# Recognition of a BON domain-containing protein by a helical minibinder

An arginine projects from a strand of the target, a BON domain-containing protein from Betaproteobacteria, at a site where charged side chains mingle with methionines and other nonpolar residues. This study follows changes to an 86-residue minibinder directed at that site. All structures and outcomes are computed predictions, with no affinity measurements behind them.

Target sequence: MAAAEGDSMPVITITREMGTLGKDVAVGLSDALDIPVIYNEIVDHLADRMRVRKSHVIRLLDGKAGLLERLAADKTSLFVHSADEVIGMALQERGAVIRGWGASHLLRAVPHVVCVRVCSPFEVRKRRMLERLNTGNEAEIRTEIQQNDEAHAAIVRRHFGVEWTAPEHYDLVLNTERVSVGDCVAQVLALLRSPAFAETDQARRQLENLALAARVRAALLHAGETRDKKIHVTAEGGLVTLWGVKRSTEEKLIFVEVASAVEGVRDASYRSRLPEETPSRSA

Starting binder sequence: SNKPLTESQQELFQATLKYLAENGFGKFARLLEEAKELRDRNASKEEKQKVVKEFNKEFEKFKDEIEDDSILDLVLAQIDLIEEDF

A model of the two together, with the target as the first chain:
Amino acid sequence: MAAAEGDSMPVITITREMGTLGKDVAVGLSDALDIPVIYNEIVDHLADRMRVRKSHVIRLLDGKAGLLERLAADKTSLFVHSADEVIGMALQERGAVIRGWGASHLLRAVPHVVCVRVCSPFEVRKRRMLERLNTGNEAEIRTEIQQNDEAHAAIVRRHFGVEWTAPEHYDLVLNTERVSVGDCVAQVLALLRSPAFAETDQARRQLENLALAARVRAALLHAGETRDKKIHVTAEGGLVTLWGVKRSTEEKLIFVEVASAVEGVRDASYRSRLPEETPSRSA
Amino acid sequence: SNKPLTESQQELFQATLKYLAENGFGKFARLLEEAKELRDRNASKEEKQKVVKEFNKEFEKFKDEIEDDSILDLVLAQIDLIEEDF
Repeated sequence: MAAAEGDSMPVITITREMGTLGKDVAVGLSDALDIPVIYNEIVDHLADRMRVRKSHVIRLLDGKAGLLERLAADKTSLFVHSADEVIGMALQERGAVIRGWGASHLLRAVPHVVCVRVCSPFEVRKRRMLERLNTGNEAEIRTEIQQNDEAHAAIVRRHFGVEWTAPEHYDLVLNTERVSVGDCVAQVLALLRSPAFAETDQARRQLENLALAARVRAALLHAGETRDKKIHVTAEGGLVTLWGVKRSTEEKLIFVEVASAVEGVRDASYRSRLPEETPSRSA
Repeated sequence: SNKPLTESQQELFQATLKYLAENGFGKFARLLEEAKELRDRNASKEEKQKVVKEFNKEFEKFKDEIEDDSILDLVLAQIDLIEEDF
């Protein structure tokens, strides 16, 4: 039974840079809406790993160094893993504030998700970090901010194919130089009251369908015999369709068998398709 | 070779340790400082290995508990700085 009040169990993505107060905006939204903050760490870890390439000793800190290196080398694997995780998080609770690079891109097609970027001018970001650490070391703080920005931008460009700062990726861009955290929260809340972002039964079903499709695609990519970077997956109420290149009947059965083993799949079928168009399932 | 941290890098590292100690991460701050000291004096592999297990444990705890993601980003950068020659 869905929560009755407000028609909306909101999902908000927050994309932010070091020193922009994006975490504070996310916490403020969580408090105001009584929904959890969820953080997708994969892109942040990959950006940090691209900076740390030489020492085997501290790679033990991650415990996942081999997986992260494979994901960094395989553009499709990173995208598929991130989609499965982020869309799954969006379903896991009744509403969420999802922090993390790339979340807005992955959820952009979901009708009730509000995509927000929090920003500030570089010099404001620098001043905030100096104050937070109680240090006057402007040169080193500038360097760390610049390197962090460049590493994250490179990962997003390489693996998602976008310039993450472009305003068209967001429903709202909030500049915290002059706009307080409280005022930022108020603006997002006002936007959430728009019928355009209402979590209708259909919007929720679309998110559920996308989550199942993402989970099936991740399973296919993980299994060696069904690893296919060009396959598309669509789902409708547990009915899964795999859209791929022409294959023998035996090969198709292997794909269907892997897909059918995924939790939530009631039936799966394989269709040959011509172009790379994915059938639309949402508004 | 163990490239010395610049004076500026050293100052930022110390400010980071102070922040960690003041905000409930004192044990992690001590382990991070110990890792840097071992790196700076080019300590033996065996000496470094003694600290790595406990360092990793406290780092995972820090990642799970830290609420300020700008501080998390900075700490990762400080680890990156010392890891290059560790």

In the starting model, the binder's fourth helix runs past that arginine, target R16, while its first helix lies against target L133, N137 and E140. Each candidate is made from and compared with the working design, the best one so far.

## 1. F59L and S70F

Combining F59L in helix 3 with S70F in helix 4 is predicted to be strongly deleterious. In the working design, binder F59 rests against target L61, while binder S70 fits against target M18 and M129 and hydrogen-bonds to the backbone of G19. The candidate has no reliably modelled binding mode. Phenylalanine at position 70 removes the hydroxyl and may crowd the site, but its effect cannot be separated from that of F59L.

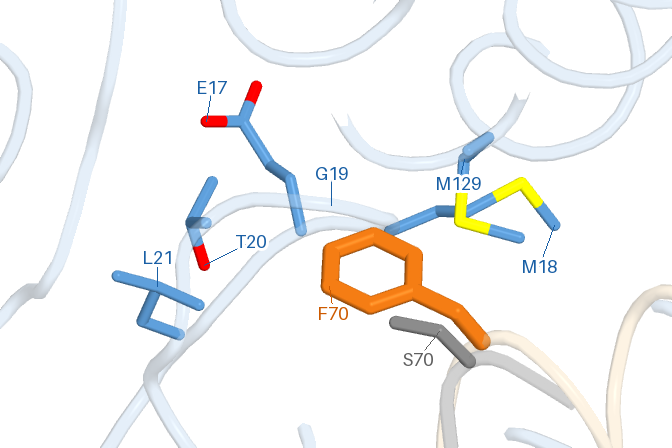
S70F is overlaid on the earlier pose, with the old side chain gray, the new one orange and target residues, including M18, G19 and M129, blue. Throughout, dashed lines are the polar contacts of just the one model drawn; only those that persist from model to model count as bonds in the text.

## 2. S70H

On its own, S70H is expected to reduce affinity. The candidate cannot be placed on the target with confidence, so its contacts are unknown. Histidine can form hydrogen bonds, but its ring is probably too bulky to approach the backbone of target G19 as serine does.

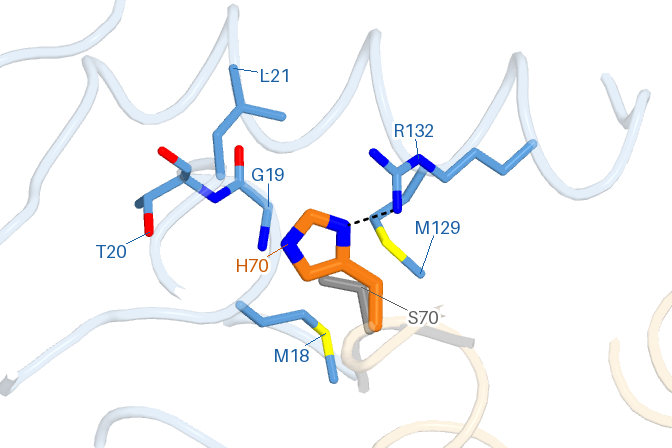
S70H is shown with target M18, G19, M129 and R132.

## 3. L74Q

A large loss of affinity is predicted for L74Q, in helix 4. Binder L74 lies against target L133 and E144, and with glutamine no dependable pose emerges. A polar amide is costly to remove from water, which may make it a poor substitute beside the target's leucine.

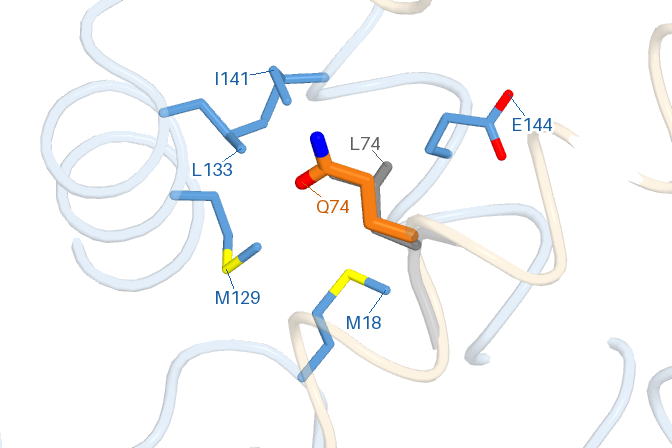
L74Q is overlaid on the earlier pose near target M18, M129, L133 and E144.

## 4. E67Y and I71T

Together, E67Y and I71T are predicted to be deleterious. Binder E67, in the loop before helix 4, only grazes target K23 and R99, whereas binder I71, within the helix, leans on target R132. The candidate's placement is uncertain. Losing an acid near basic residues could matter, as could shortening the isoleucine, and neither change is tested alone.

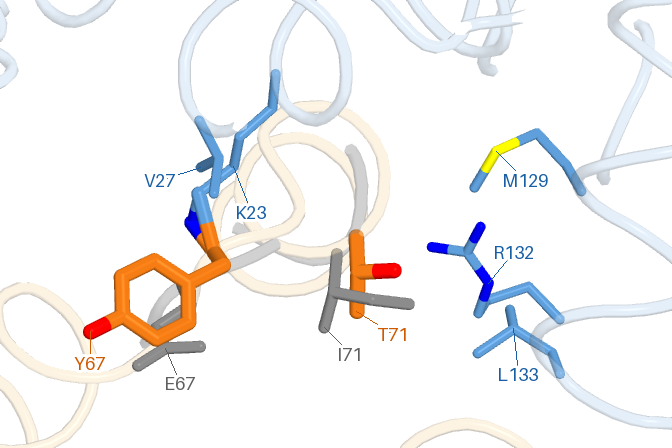
E67Y and I71T appear with target K23, M129, R132 and L133.

## 5. A15E

The helix 1 change A15E is expected to lower affinity. Binder A15 makes only marginal contact with target L133 and T135, and the glutamate variant yields no trustworthy pose. The contacts explain little here, although a larger, charged group may be unwelcome next to L133.

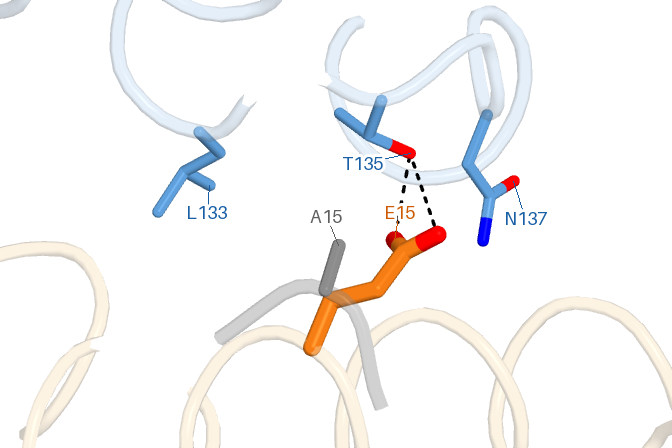
A15E is shown beside target L133, T135 and N137.

## 6. Q9L and D69S

Pairing Q9L in helix 1 with D69S in helix 4 is expected to reduce affinity sharply. Binder Q9 touches target E140, and binder D69 forms salt bridges with target R16 and R99. No convincing complex is obtained for the candidate. Serine cannot replace the charge pairing, a plausible cause of the loss, though leucine beside the acidic E140 may contribute.

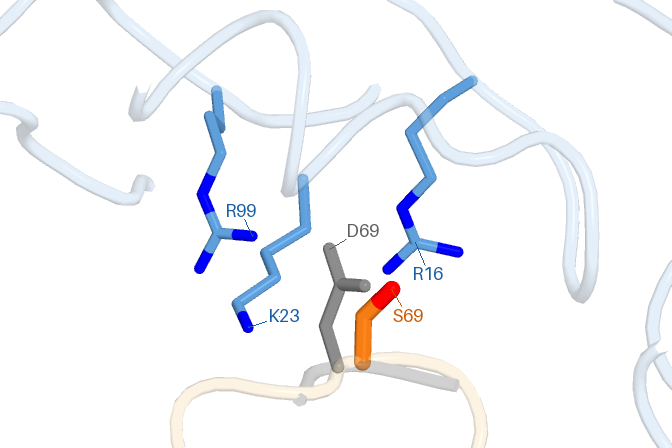
D69S is overlaid on the earlier pose with target R16, K23 and R99.

## 7. D69N

The single change D69N is predicted to be deleterious. Asparagine keeps roughly the shape of aspartate but lacks the charge that pairs with target R16 and R99, and the binding mode becomes uncertain. This suggests that the charge itself matters. The starting sequence remains the working design.

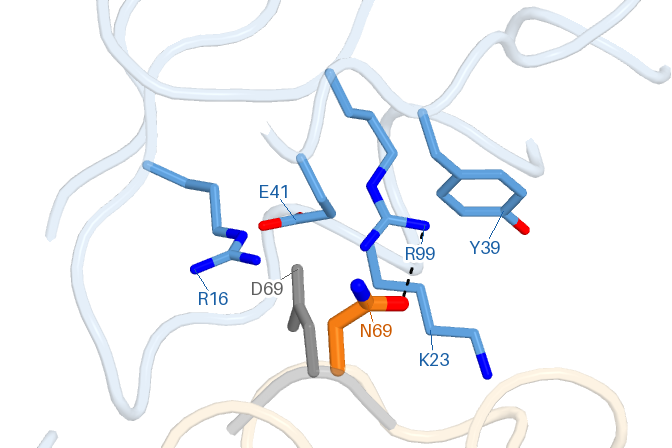
D69N appears among target R16, K23, Y39 and R99.

## 8. Q9T and D80L

The candidate carrying Q9T and D80L is predicted to bind far more weakly. Before the changes, binder Q9 meets target E140, and binder D80, late in helix 4, lies against target R51 and V52. New contacts cannot be assigned reliably. Threonine has less reach than glutamine, and leucine removes an acid near an arginine, so either could be responsible.

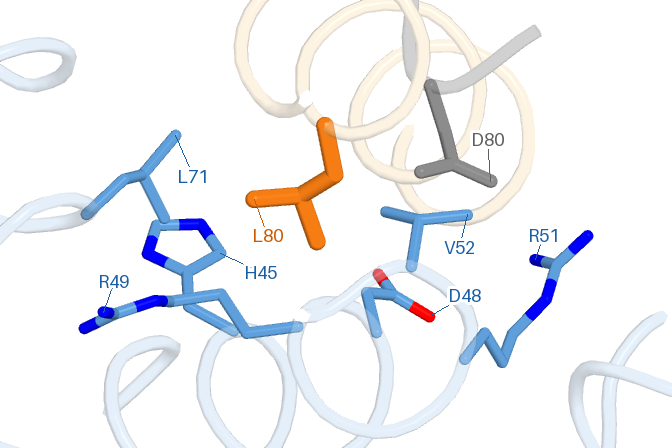
D80L is shown with target D48, R49, R51 and V52.

## 9. K63F

In helix 3, K63F is predicted to be strongly beneficial. The lysine has no lasting contact with the target, whereas phenylalanine nestles against target Y39, N40, V43 and I58. Burying an aromatic ring on this largely nonpolar patch probably supplies a new anchor.

The binder also shifts. Its E60 now touches target K54, its D64 forms a salt bridge with that lysine, and its D69 reaches target K23. Binder D73 escapes the like charge of target D44, while binder L76 and E83 lose their packing with target D48 and S55, respectively. These adjustments may share in the gain, and K63F enters the working design.

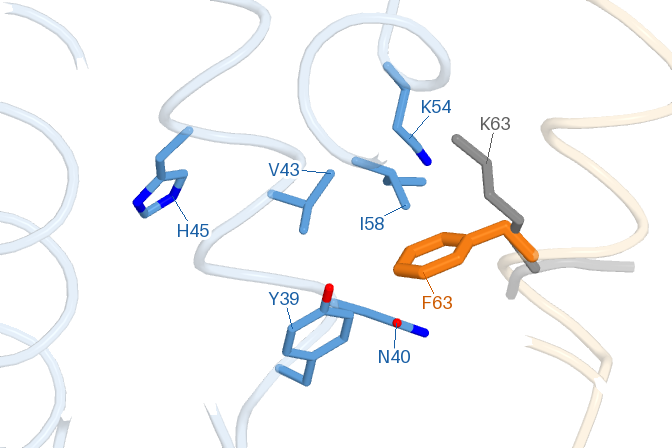
K63F is shown with target Y39, N40, V43 and I58.

## 10. Q9R and S70D

Introducing Q9R with S70D is expected to enhance affinity. Binder R9 keeps the contact with target E140 and adds salt bridges to E140 and E144. Binder D70 preserves serine's hydrogen bond to the target G19 backbone and its contact with M129, while also touching M18 and pairing with R16 and R132. Binder D69 loses its packing against target R99 but retains the salt bridge.

Unlike the rings tried at position 70, aspartate seems compact enough to fit, and its charge complements the nearby arginines. Neither change can be credited alone, and both are carried forward.

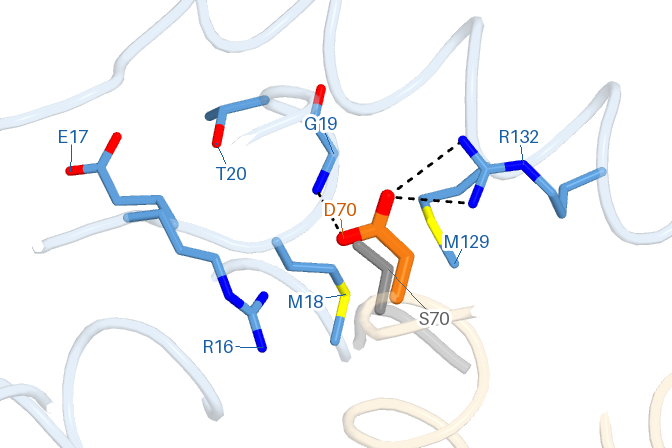
S70D appears with target R16, M18, G19, M129 and R132.

## 11. D69V and A77K

A steep fall in affinity is predicted when D69V and A77K are made together in helix 4. Valine still touches target R16 but gives up aspartate's salt bridges to R16 and R99 and its contact with K23. Binder D73 also loses its bridge to R16, while gaining a hydrogen bond to target N148.

At binder position 77, where alanine scarcely reaches target K64 and E144, lysine pairs with E144 and hydrogen-bonds to Q147. Disruption around R16 probably outweighs these additions, in keeping with D69N, although A77K is never tested alone.

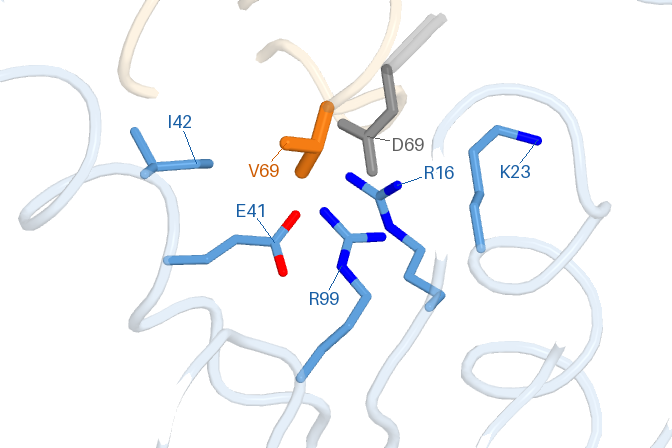
D69V is shown near target R16, K23 and R99.

## 12. L12E

The change L12E, in helix 1, is predicted to be highly deleterious. Leucine sits against target E140 and E144. Glutamate still touches E140 but brings a negative charge close to both, making repulsion the likely cause. The pose shifts, and new contacts from binder F55 to target L61 and from binder D73 to target N148 do not compensate.

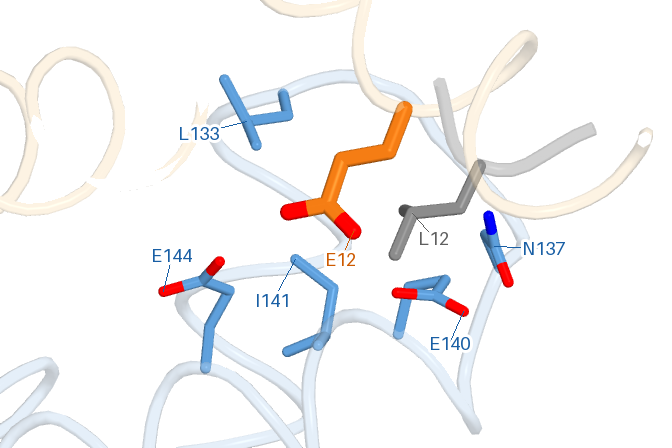
L12E appears beside target E140, I141 and E144.

## 13. T16I

Affinity is expected to rise with T16I, one turn further along helix 1. Threonine hardly reaches target L133, whereas isoleucine settles against it, plausibly extending the nonpolar surface buried there. Elsewhere, binder F63 picks up contact with target N40, and binder L74 with target M18. The working design takes on T16I.

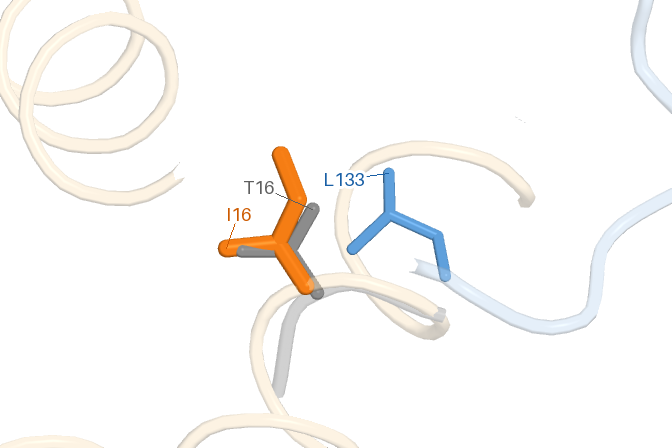
T16I is shown next to target L133.

## 14. R9K

The conservative change R9K is predicted to be essentially neutral. Lysine keeps the salt bridge to target E140 but loses arginine's packing there and its bridge to E144. Contacts from binder L12 to target I141 and from binder L72 to target Y39 also disappear. The lost contacts do not account for so similar an outcome, though a positive charge near E140 may suffice. The working design keeps R9.

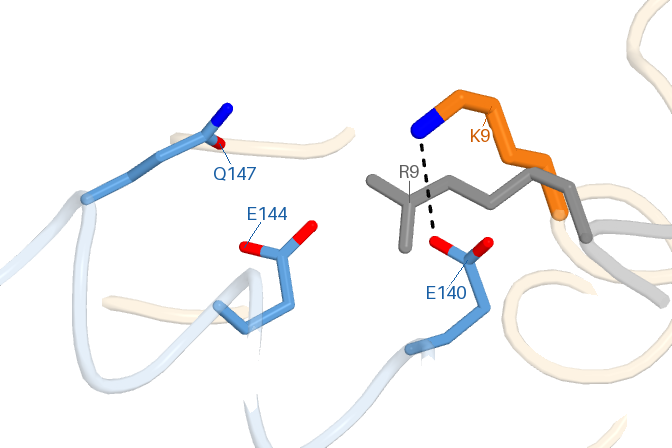
R9K appears with target E140, E144 and Q147.

## The resulting design and the target's preferences

The best design overall carries Q9R, T16I, K63F and S70D. It is predicted to be a large improvement on the start, and its interface is modelled with confidence.

Final binder sequence: SNKPLTESRQELFQAILKYLAENGFGKFARLLEEAKELRDRNASKEEKQKVVKEFNKEFEKFFDEIEDDDILDLVLAQIDLIEEDF

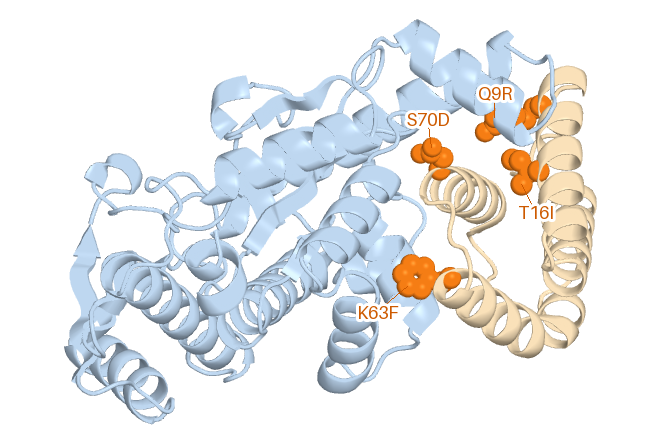
The whole final complex shows the target in pale blue and the binder in pale orange, with side chains that differ from the start as orange spheres.

The predictions favor a cluster of short acidic side chains around target R16. Binder D69, D70 and D73 all pair with it, with D69 also reaching target R99 and D70 reaching target R132. Opposite the target's acidic E140 and E144, arginine and lysine serve about equally at binder position 9, although the benefit of that charge is never isolated.

They also favor nonpolar contacts on either side of the cluster: an aromatic ring at binder position 63 against target Y39, V43 and I58, and aliphatic side chains at binder positions 12, 16 and 74 over the surface formed by target M18, M129, L133 and I141. The choices to avoid in the binder, on the same computed evidence, are an uncharged residue at 69, a bulky ring at 70, a polar amide at 74 and glutamate at 12 or 15.